# Tuning a nanobody against a Streptomyces STAS protein

The nanobody covered a patch of strands and adjoining loops on the Streptomyces sulfate transporter/antisigma-factor antagonist STAS, where a tryptophan and several valines lay among arginines and acidic side chains. All structures and binding effects here were predicted from modelled interfaces, not measured.

Target sequence: MLTVHRTRHHNGGAELTAYREAYTGGEWQLYVAGEFDEATTGPLADVLDDACRQRAWRIVIDCSAVTFADVAFLRALLTPHAHDIQVVLASPSTAVRRLLQATGTVNRFPVTRRAWSTPTR

Starting nanobody: QLQLVESGGGLVQPGGSLRLSCEASGFTVSSYYMYWYRQAPGKQRELVAFILTSGITFYADSVKGRFTISRDNAKNTVYLQMNSLRPEDTAIYYCVTDEYTYDGKKVYWGKGTPVTVSS

Here is the predicted structure of the unmutated complex.
Amino acid sequence: MLTVHRTRHHNGGAELTAYREAYTGGEWQLYVAGEFDEATTGPLADVLDDACRQRAWRIVIDCSAVTFADVAFLRALLTPHAHDIQVVLASPSTAVRRLLQATGTVNRFPVTRRAWSTPTR
Amino acid sequence: QLQLVESGGGLVQPGGSLRLSCEASGFTVSSYYMYWYRQAPGKQRELVAFILTSGITFYADSVKGRFTISRDNAKNTVYLQMNSLRPEDTAIYYCVTDEYTYDGKKVYWGKGTPVTVSS
């Protein structure tokens, strides 16, 4: 039975809620919303670094509410790959899909239309 | 089609050893996270061990130091070496993998191989 720990962050126009499985910390789910650029992506990068330190093996990121994303967002998403952590994108918004296409990184991320949990406020 | 077939279970005395095998077809075991689960009578299925694509391994506290997961990529097979077996290890052992598809997470279970530890 999955028990989760939740953290919530807000930085400029960017919001982030992170959930992790409490027992092993192996699968994490993130809900991200708003605008992600060099000024706003810091908390996301910090949470992803924290997941790596806590030995996650998979991170599922619901990107459905991302309205803007640039290479700072992509750079943050790629960091777990250096640690053999799979990053899955759930319901990526048009902004996210465009970024992946423009950077040639579409094949770096499995995509699904369903995250495993629903965010809370 | 993706299939997982476990073997190597049986009856063993406490303190004994068994090696379970999981032969995979339809995918390459080194490209998937591979898990061993077990289910004892009247209990829920529980995670025993797993191995990531990189080869990093994890173990449940109840089996740590006694069980070892490994894989042989040439045989497309994952193993669970079980040492110092106890009656509490009695269960059906399942080889498992998962993946995210467009429609969500799919979990694939083998048929299971029974292990009984008793004198």

Numbering is sequential along each chain and follows no antibody scheme. Each candidate was compared with the parent, meaning the best design up to that point.

## CDR2 and CDR3 across the site

The first candidate swapped the binder's phenylalanine 58 to asparagine in CDR2 and tyrosine 102 to methionine in CDR3. Phe58 had rested against target Arg55, while Tyr102 had packed against target Arg113 and made backbone hydrogen bonds with it and Thr112. Predicted affinity was higher, and this became the parent.

Asn58 only grazed Arg55. Met102 lost the Thr112 bond but kept the Arg113 contacts and reached target Val111, and binder Tyr100 gained packing against target Glu27. The flexible, nonpolar methionine may have suited the valine, though neither swap was tested alone.

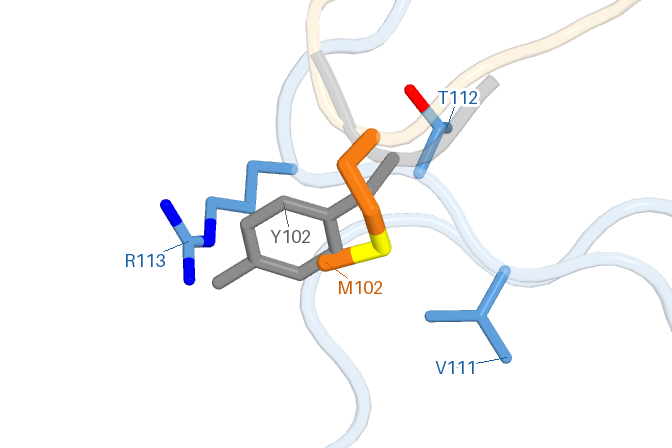
Tyrosine 102 to methionine, with the old side chain gray, the new one orange, and target Val111, Thr112 and Arg113 blue. Each close-up shows one of several predicted models, with close polar atoms joined by dashes; the text follows the consensus of the predictions, so the two can differ.

Next came tyrosine 100 to alanine with threonine 101 to aspartate, both in CDR3. Tyr100 had hydrogen-bonded to target Glu27 and lain against Glu27, Arg58, Val60, Val88 and Thr112, while Thr101's backbone had bonded to Thr112. The modelled interaction got much weaker. No reliable pose emerged, plausibly because alanine could not cover the strand surface, although the aspartate may have contributed.

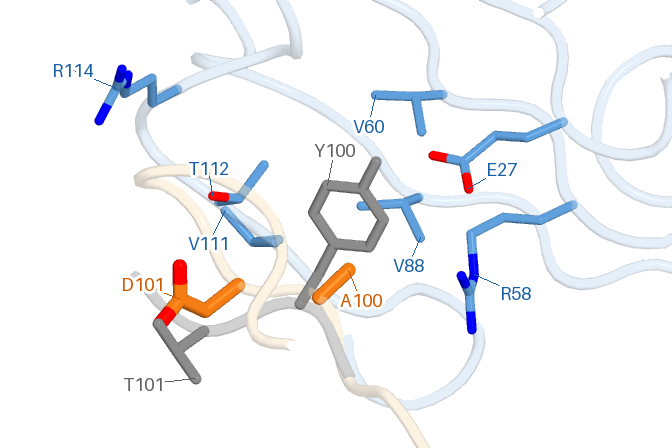
Tyrosine 100 to alanine and threonine 101 to aspartate, overlaid on the parent's pose near target Val60, Val88 and Thr112.

Swapping threonine 53 to arginine altered a CDR2 residue that had hydrogen-bonded to target Asp84. Predicted affinity was lower, even though Arg53 formed a salt bridge with that aspartate. Perhaps the charge pair did not repay the cost of desolvating and ordering a long side chain.

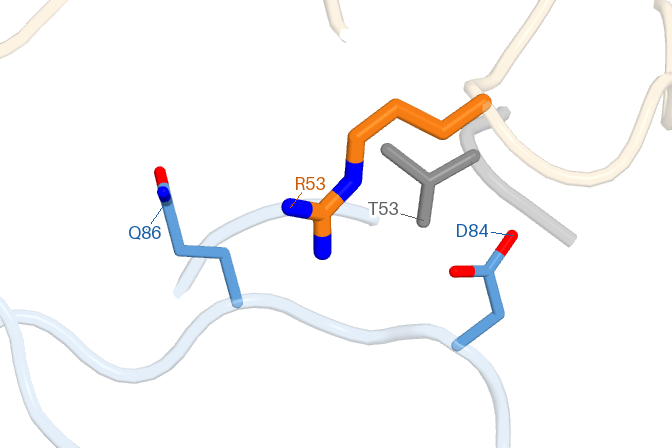
Threonine 53 to arginine beside target Asp84 and Gln86.

Another candidate changed tyrosine 100 to arginine, replacing the ring that lay over target Arg58, Val60 and Val88. This gave a far weaker modelled interaction, with no trustworthy placement of the binder. A positive charge probably fitted poorly beside valines and another arginine.

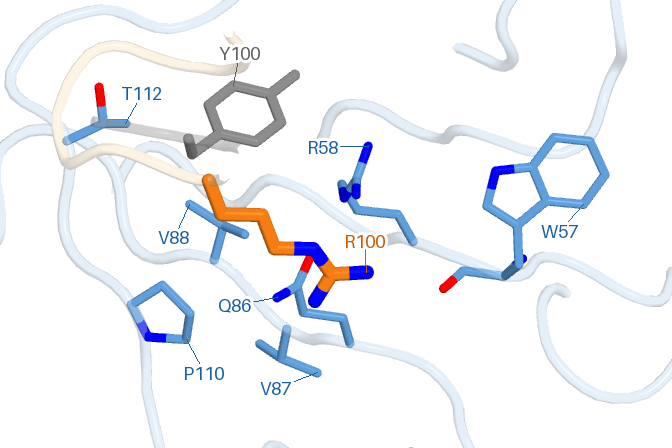
Tyrosine 100 to arginine, overlaid on the parent's pose near target Arg58, Val88 and Thr112.

Serine 54 to threonine in CDR2 was paired with methionine 102 to tyrosine. Ser54 had packed against and hydrogen-bonded to target Asp84, and Met102 had touched target Val111 and Arg113. Predicted affinity was essentially unchanged, so the parent stayed. Thr54 reproduced serine's contacts, Tyr102 traded Val111 for a backbone bond to Thr112, and binder Arg45 lost its backbone bond to target Tyr23. Small gains and losses may have cancelled.

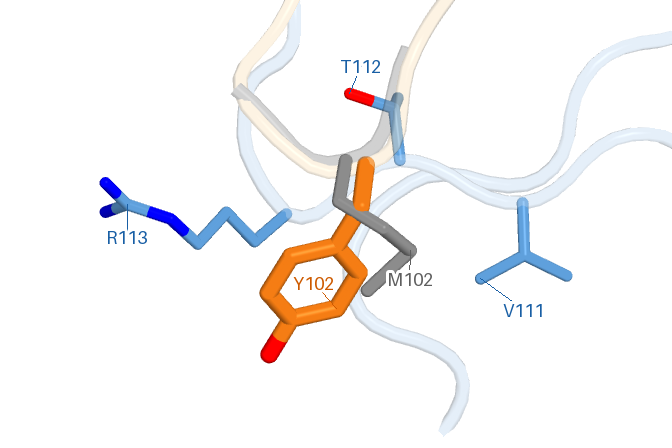
Methionine 102 to tyrosine alongside target Val111, Thr112 and Arg113.

Methionine 102 to threonine was then combined with aspartate 103 to asparagine. Met102 had leaned on target Val111 and Arg113, whereas Asp103 had only brushed target Thr112 and Arg114. The modelled interaction weakened. Asn103 hydrogen-bonded to Arg113, but Thr102 did not reach Val111, and the bond from binder Arg45 to target Tyr23 disappeared. Reduced packing or the loss of negative charge near the arginines could have been responsible.

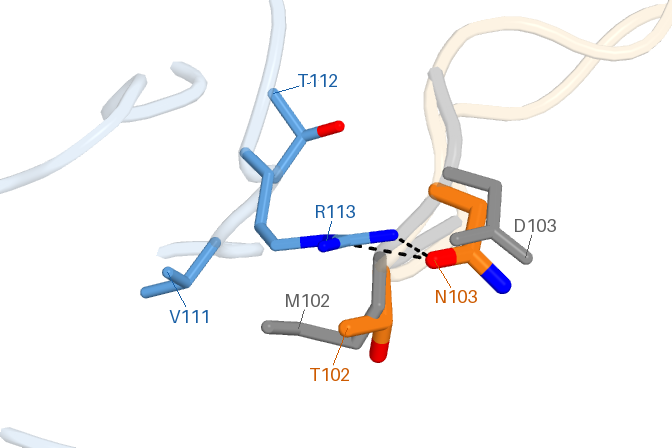
Methionine 102 to threonine and aspartate 103 to asparagine, with target Val111, Thr112 and Arg113.

The swap of tyrosine 100 to glutamine replaced the side chain that bonded to target Glu27 and covered Val60 and Val88. Predicted affinity fell sharply, and the binding geometry was uncertain. Glutamine can form hydrogen bonds, but it presumably lacked the broad face needed to cover the valines.

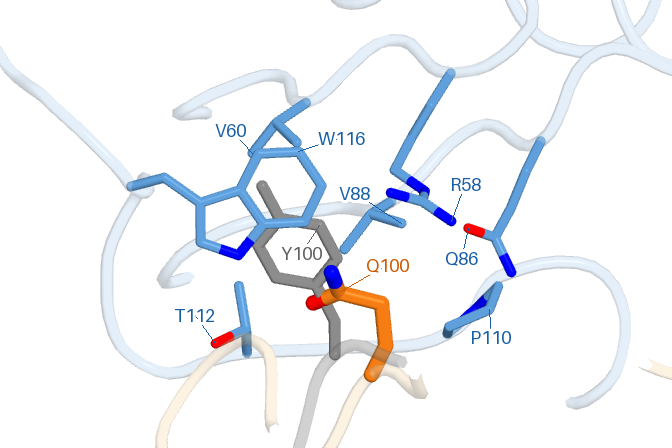
Tyrosine 100 to glutamine among target Arg58, Val60, Val88 and Thr112.

## Around target Asp84, Trp57 and the neighbouring strands

Serine 54 to arginine changed a binder residue that had met target Asp84 through both backbone and side chain. The modelled interaction was about as strong as before, and the parent was retained. Arg54 kept the backbone bond and packing but lost the side-chain bond, suggesting that serine's hydroxyl mattered little.

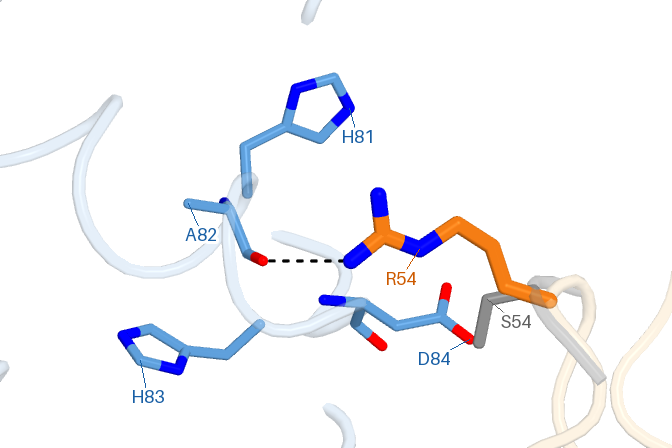
Serine 54 to arginine by target His81, Ala82, His83 and Asp84.

Also in CDR2, phenylalanine 50 to leucine replaced a ring that had rested on target Trp57. Predicted affinity rose, making this the new parent. Leu50 still packed against Trp57, while binder Tyr35 no longer did. The smaller hydrophobe may have fitted more comfortably, but the contacts alone did not explain the gain.

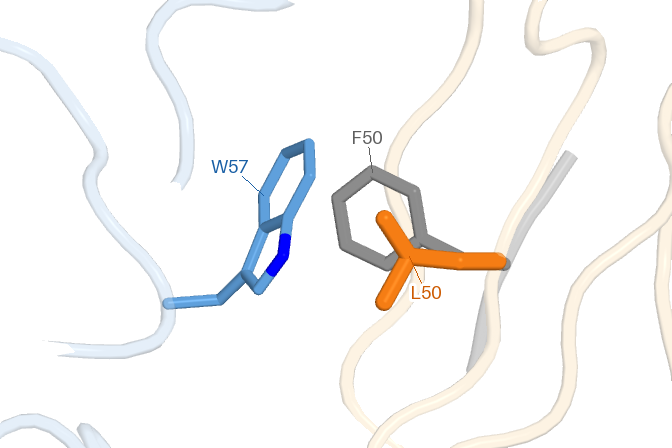
Phenylalanine 50 to leucine against target Trp57.

The following candidate carried tyrosine 33 to isoleucine in CDR1 and asparagine 58 to aspartate. Tyr33 had hydrogen-bonded to the target backbone at Trp57, Asp84 and Gln86, and both old residues had packed against Trp57. The result was a much weaker modelled interaction. Ile33 scarcely reached target Trp57 and Arg58, while Asp58 formed a salt bridge with target Arg55. Losing tyrosine's reach and hydroxyl was a likely cause, though this pair could not separate the effects.

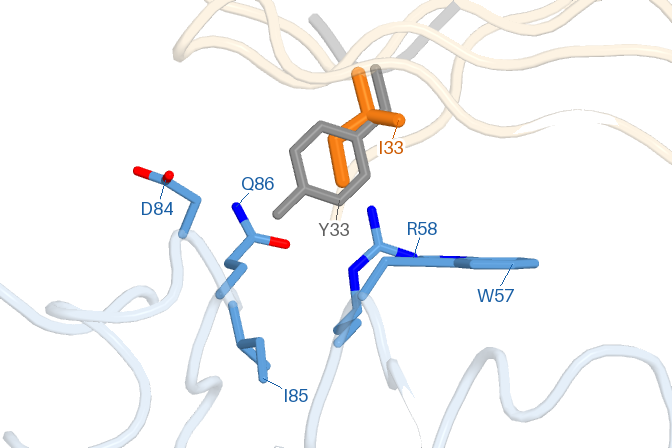
Tyrosine 33 to isoleucine facing target Trp57, Arg58, Asp84 and Gln86.

Over on the strands, tyrosine 100 to glutamate put an acid where the binder's ring had contacted target Glu27, Arg58, Val60, Val88 and Thr112. Predicted affinity was far lower, and no dependable pose was found. Any attraction to Arg58 was probably outweighed by lost packing and a charge placed near the valines and Glu27.

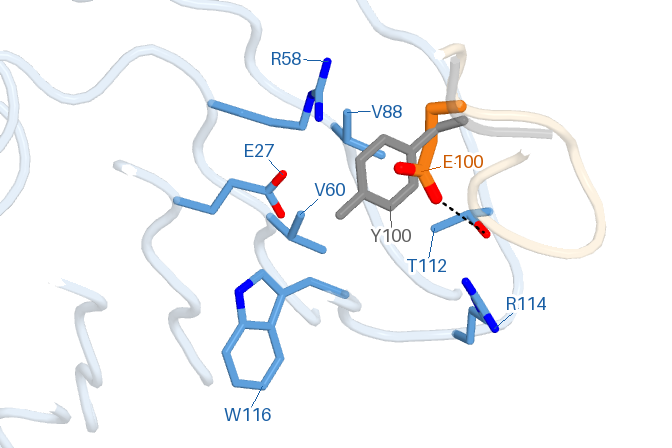
Tyrosine 100 to glutamate among target Glu27, Arg58, Val60 and Val88.

Asparagine 58 to aspartate then appeared alone, at a binder position that had touched target Trp57. The modelled interaction got weaker. Asp58 exchanged that packing for a salt bridge with target Arg55, and binder Leu47 lost contact with target Thr24, apparently a poor trade. Because the drop was smaller than when Ile33 accompanied it, replacing Tyr33 had probably added a cost of its own.

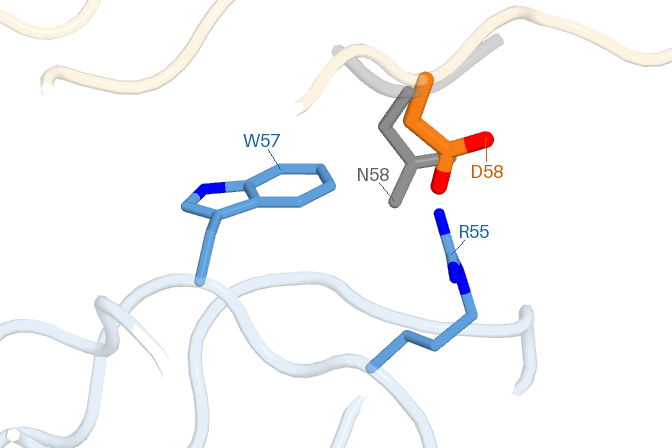
Asparagine 58 to aspartate near target Arg55 and Trp57.

## CDR3 beside target Arg113 and Arg58

One candidate joined methionine 102 to tyrosine with lysine 105 to leucine. Met102 had packed against target Val111 and Arg113. Lys105 had formed a salt bridge with target Glu27 but also sat near the like charge of target Arg58. Predicted affinity was higher, and both swaps were carried forward.

Tyr102 packed against Thr112 and Arg113 and added a backbone bond to Thr112, while Leu105 hardly met Arg58. Elsewhere, binder Tyr33 gained packing against target Gln86, and binder Thr53 a hydrogen bond to target Asp84. Since Tyr102 had earlier been part of a neutral pair, relief of charge repulsion was a plausible explanation, though Leu105 was never isolated.

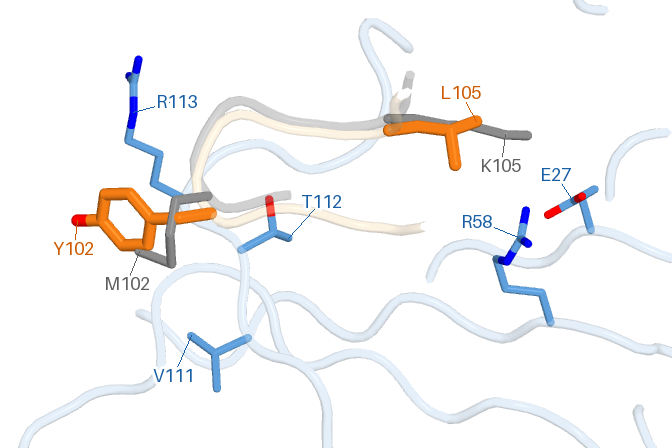
Methionine 102 to tyrosine and lysine 105 to leucine, with target Glu27, Arg58, Thr112 and Arg113.

Tyrosine 102 to tryptophan enlarged the binder residue lying along target Thr112 and Arg113. Predicted affinity held roughly steady, and the parent kept its tyrosine. Trp102 preserved the packing and backbone bonds and also reached Val111, so extra ring area seemed to offer little.

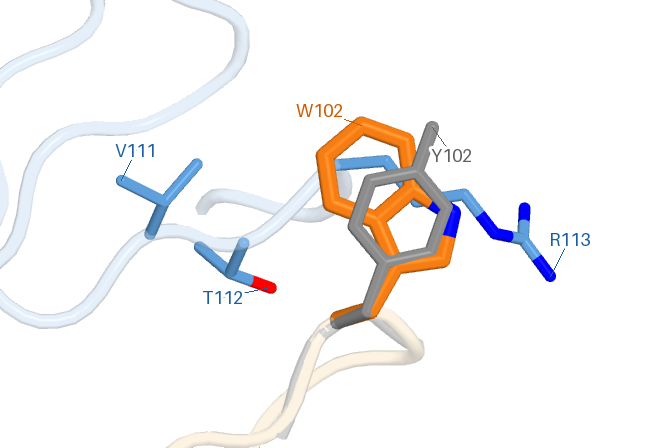
Tyrosine 102 to tryptophan along target Val111, Thr112 and Arg113.

## From target Trp57 across to Thr112

Leucine 52 to aspartate in CDR2 came with tyrosine 100 to valine. Leu52 had touched target Trp57 and Asp84, and Tyr100 had covered target Arg58, Val60, Val88 and Thr112. The modelled interaction became far weaker, leaving no credible pose. Asp52 may have repelled Asp84, and valine may have been too short to stand in for the ring, but their shares remained unknown.

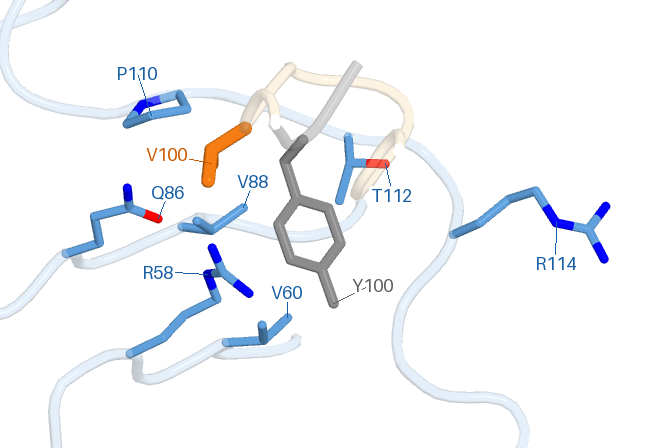
Tyrosine 100 to valine, overlaid on the parent's pose near target Arg58, Val60 and Val88.

Tyrosine 33 to isoleucine and asparagine 58 to aspartate recurred on the current parent. Here Tyr33 had bonded to the target backbone and packed against Trp57 and Gln86, while Asn58 had touched Trp57 and hydrogen-bonded to target Arg55. Predicted affinity was again much lower. This time the binder could not be placed reliably, consistent with Tyr33 helping to position it.

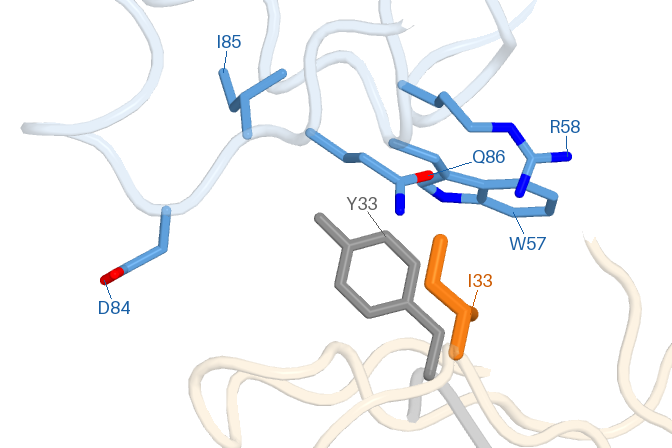
Tyrosine 33 to isoleucine near target Trp57, Asp84, Ile85 and Gln86.

In CDR3, threonine 101 to asparagine accompanied aspartate 103 to glutamine. Thr101's backbone had bonded to target Thr112, and in this parent Asp103 had formed a salt bridge with target Arg113. The modelled interaction weakened greatly. Asn101 retained the backbone bond, but Gln103 merely skimmed Thr112, Arg113 and Arg114. The missing salt bridge was the likeliest cause, although an effect of Asn101 on loop shape could not be excluded.

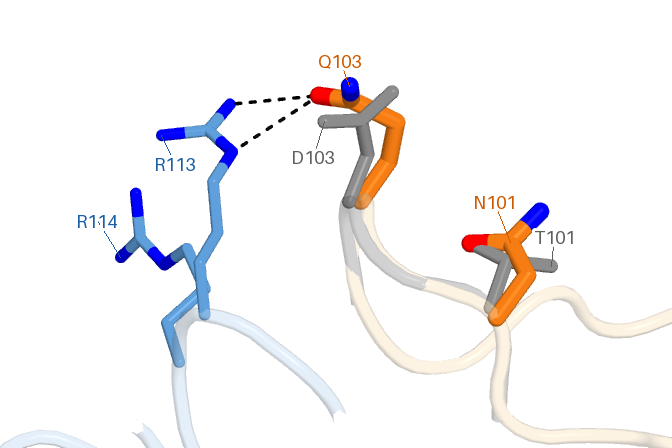
Threonine 101 to asparagine and aspartate 103 to glutamine, beside target Arg113 and Arg114.

## The whole interface

The best design combined phenylalanine 50 to leucine, phenylalanine 58 to asparagine and lysine 105 to leucine, with position 102 back at tyrosine. Its predicted affinity was far higher than the starting nanobody's, and its interface was modelled with confidence.

Final nanobody: QLQLVESGGGLVQPGGSLRLSCEASGFTVSSYYMYWYRQAPGKQRELVALILTSGITNYADSVKGRFTISRDNAKNTVYLQMNSLRPEDTAIYYCVTDEYTYDGLKVYWGKGTPVTVSS

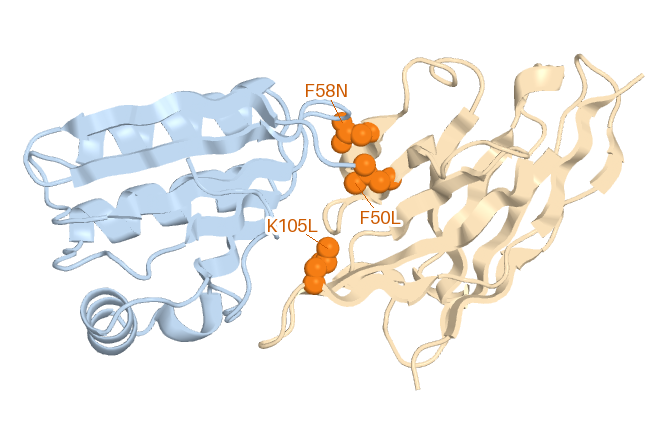
The final complex, with the target pale blue, the binder pale orange and side chains that differ from the start as orange spheres.

The predictions favored a binder built around Tyr100, covering target Val60 and Val88, and Tyr33, bonding to the target backbone. Around target Trp57 they favored leucine at binder position 50 and neutral asparagine at 58, alongside the retained Leu52. Near target Asp84, threonine was preferred to arginine at binder position 53, while 54 was tolerant. In CDR3, the preferred designs kept backbone bonds to target Thr112 and Arg113, a large side chain at 102 and aspartate at 103, with a possible benefit from an uncharged residue at 105.

The swaps to avoid were those that removed Tyr33 or Tyr100, and probably those that neutralized Asp103. New salt bridges also deserved caution, since those made from binder positions 53 and 58 came with lower predicted affinity.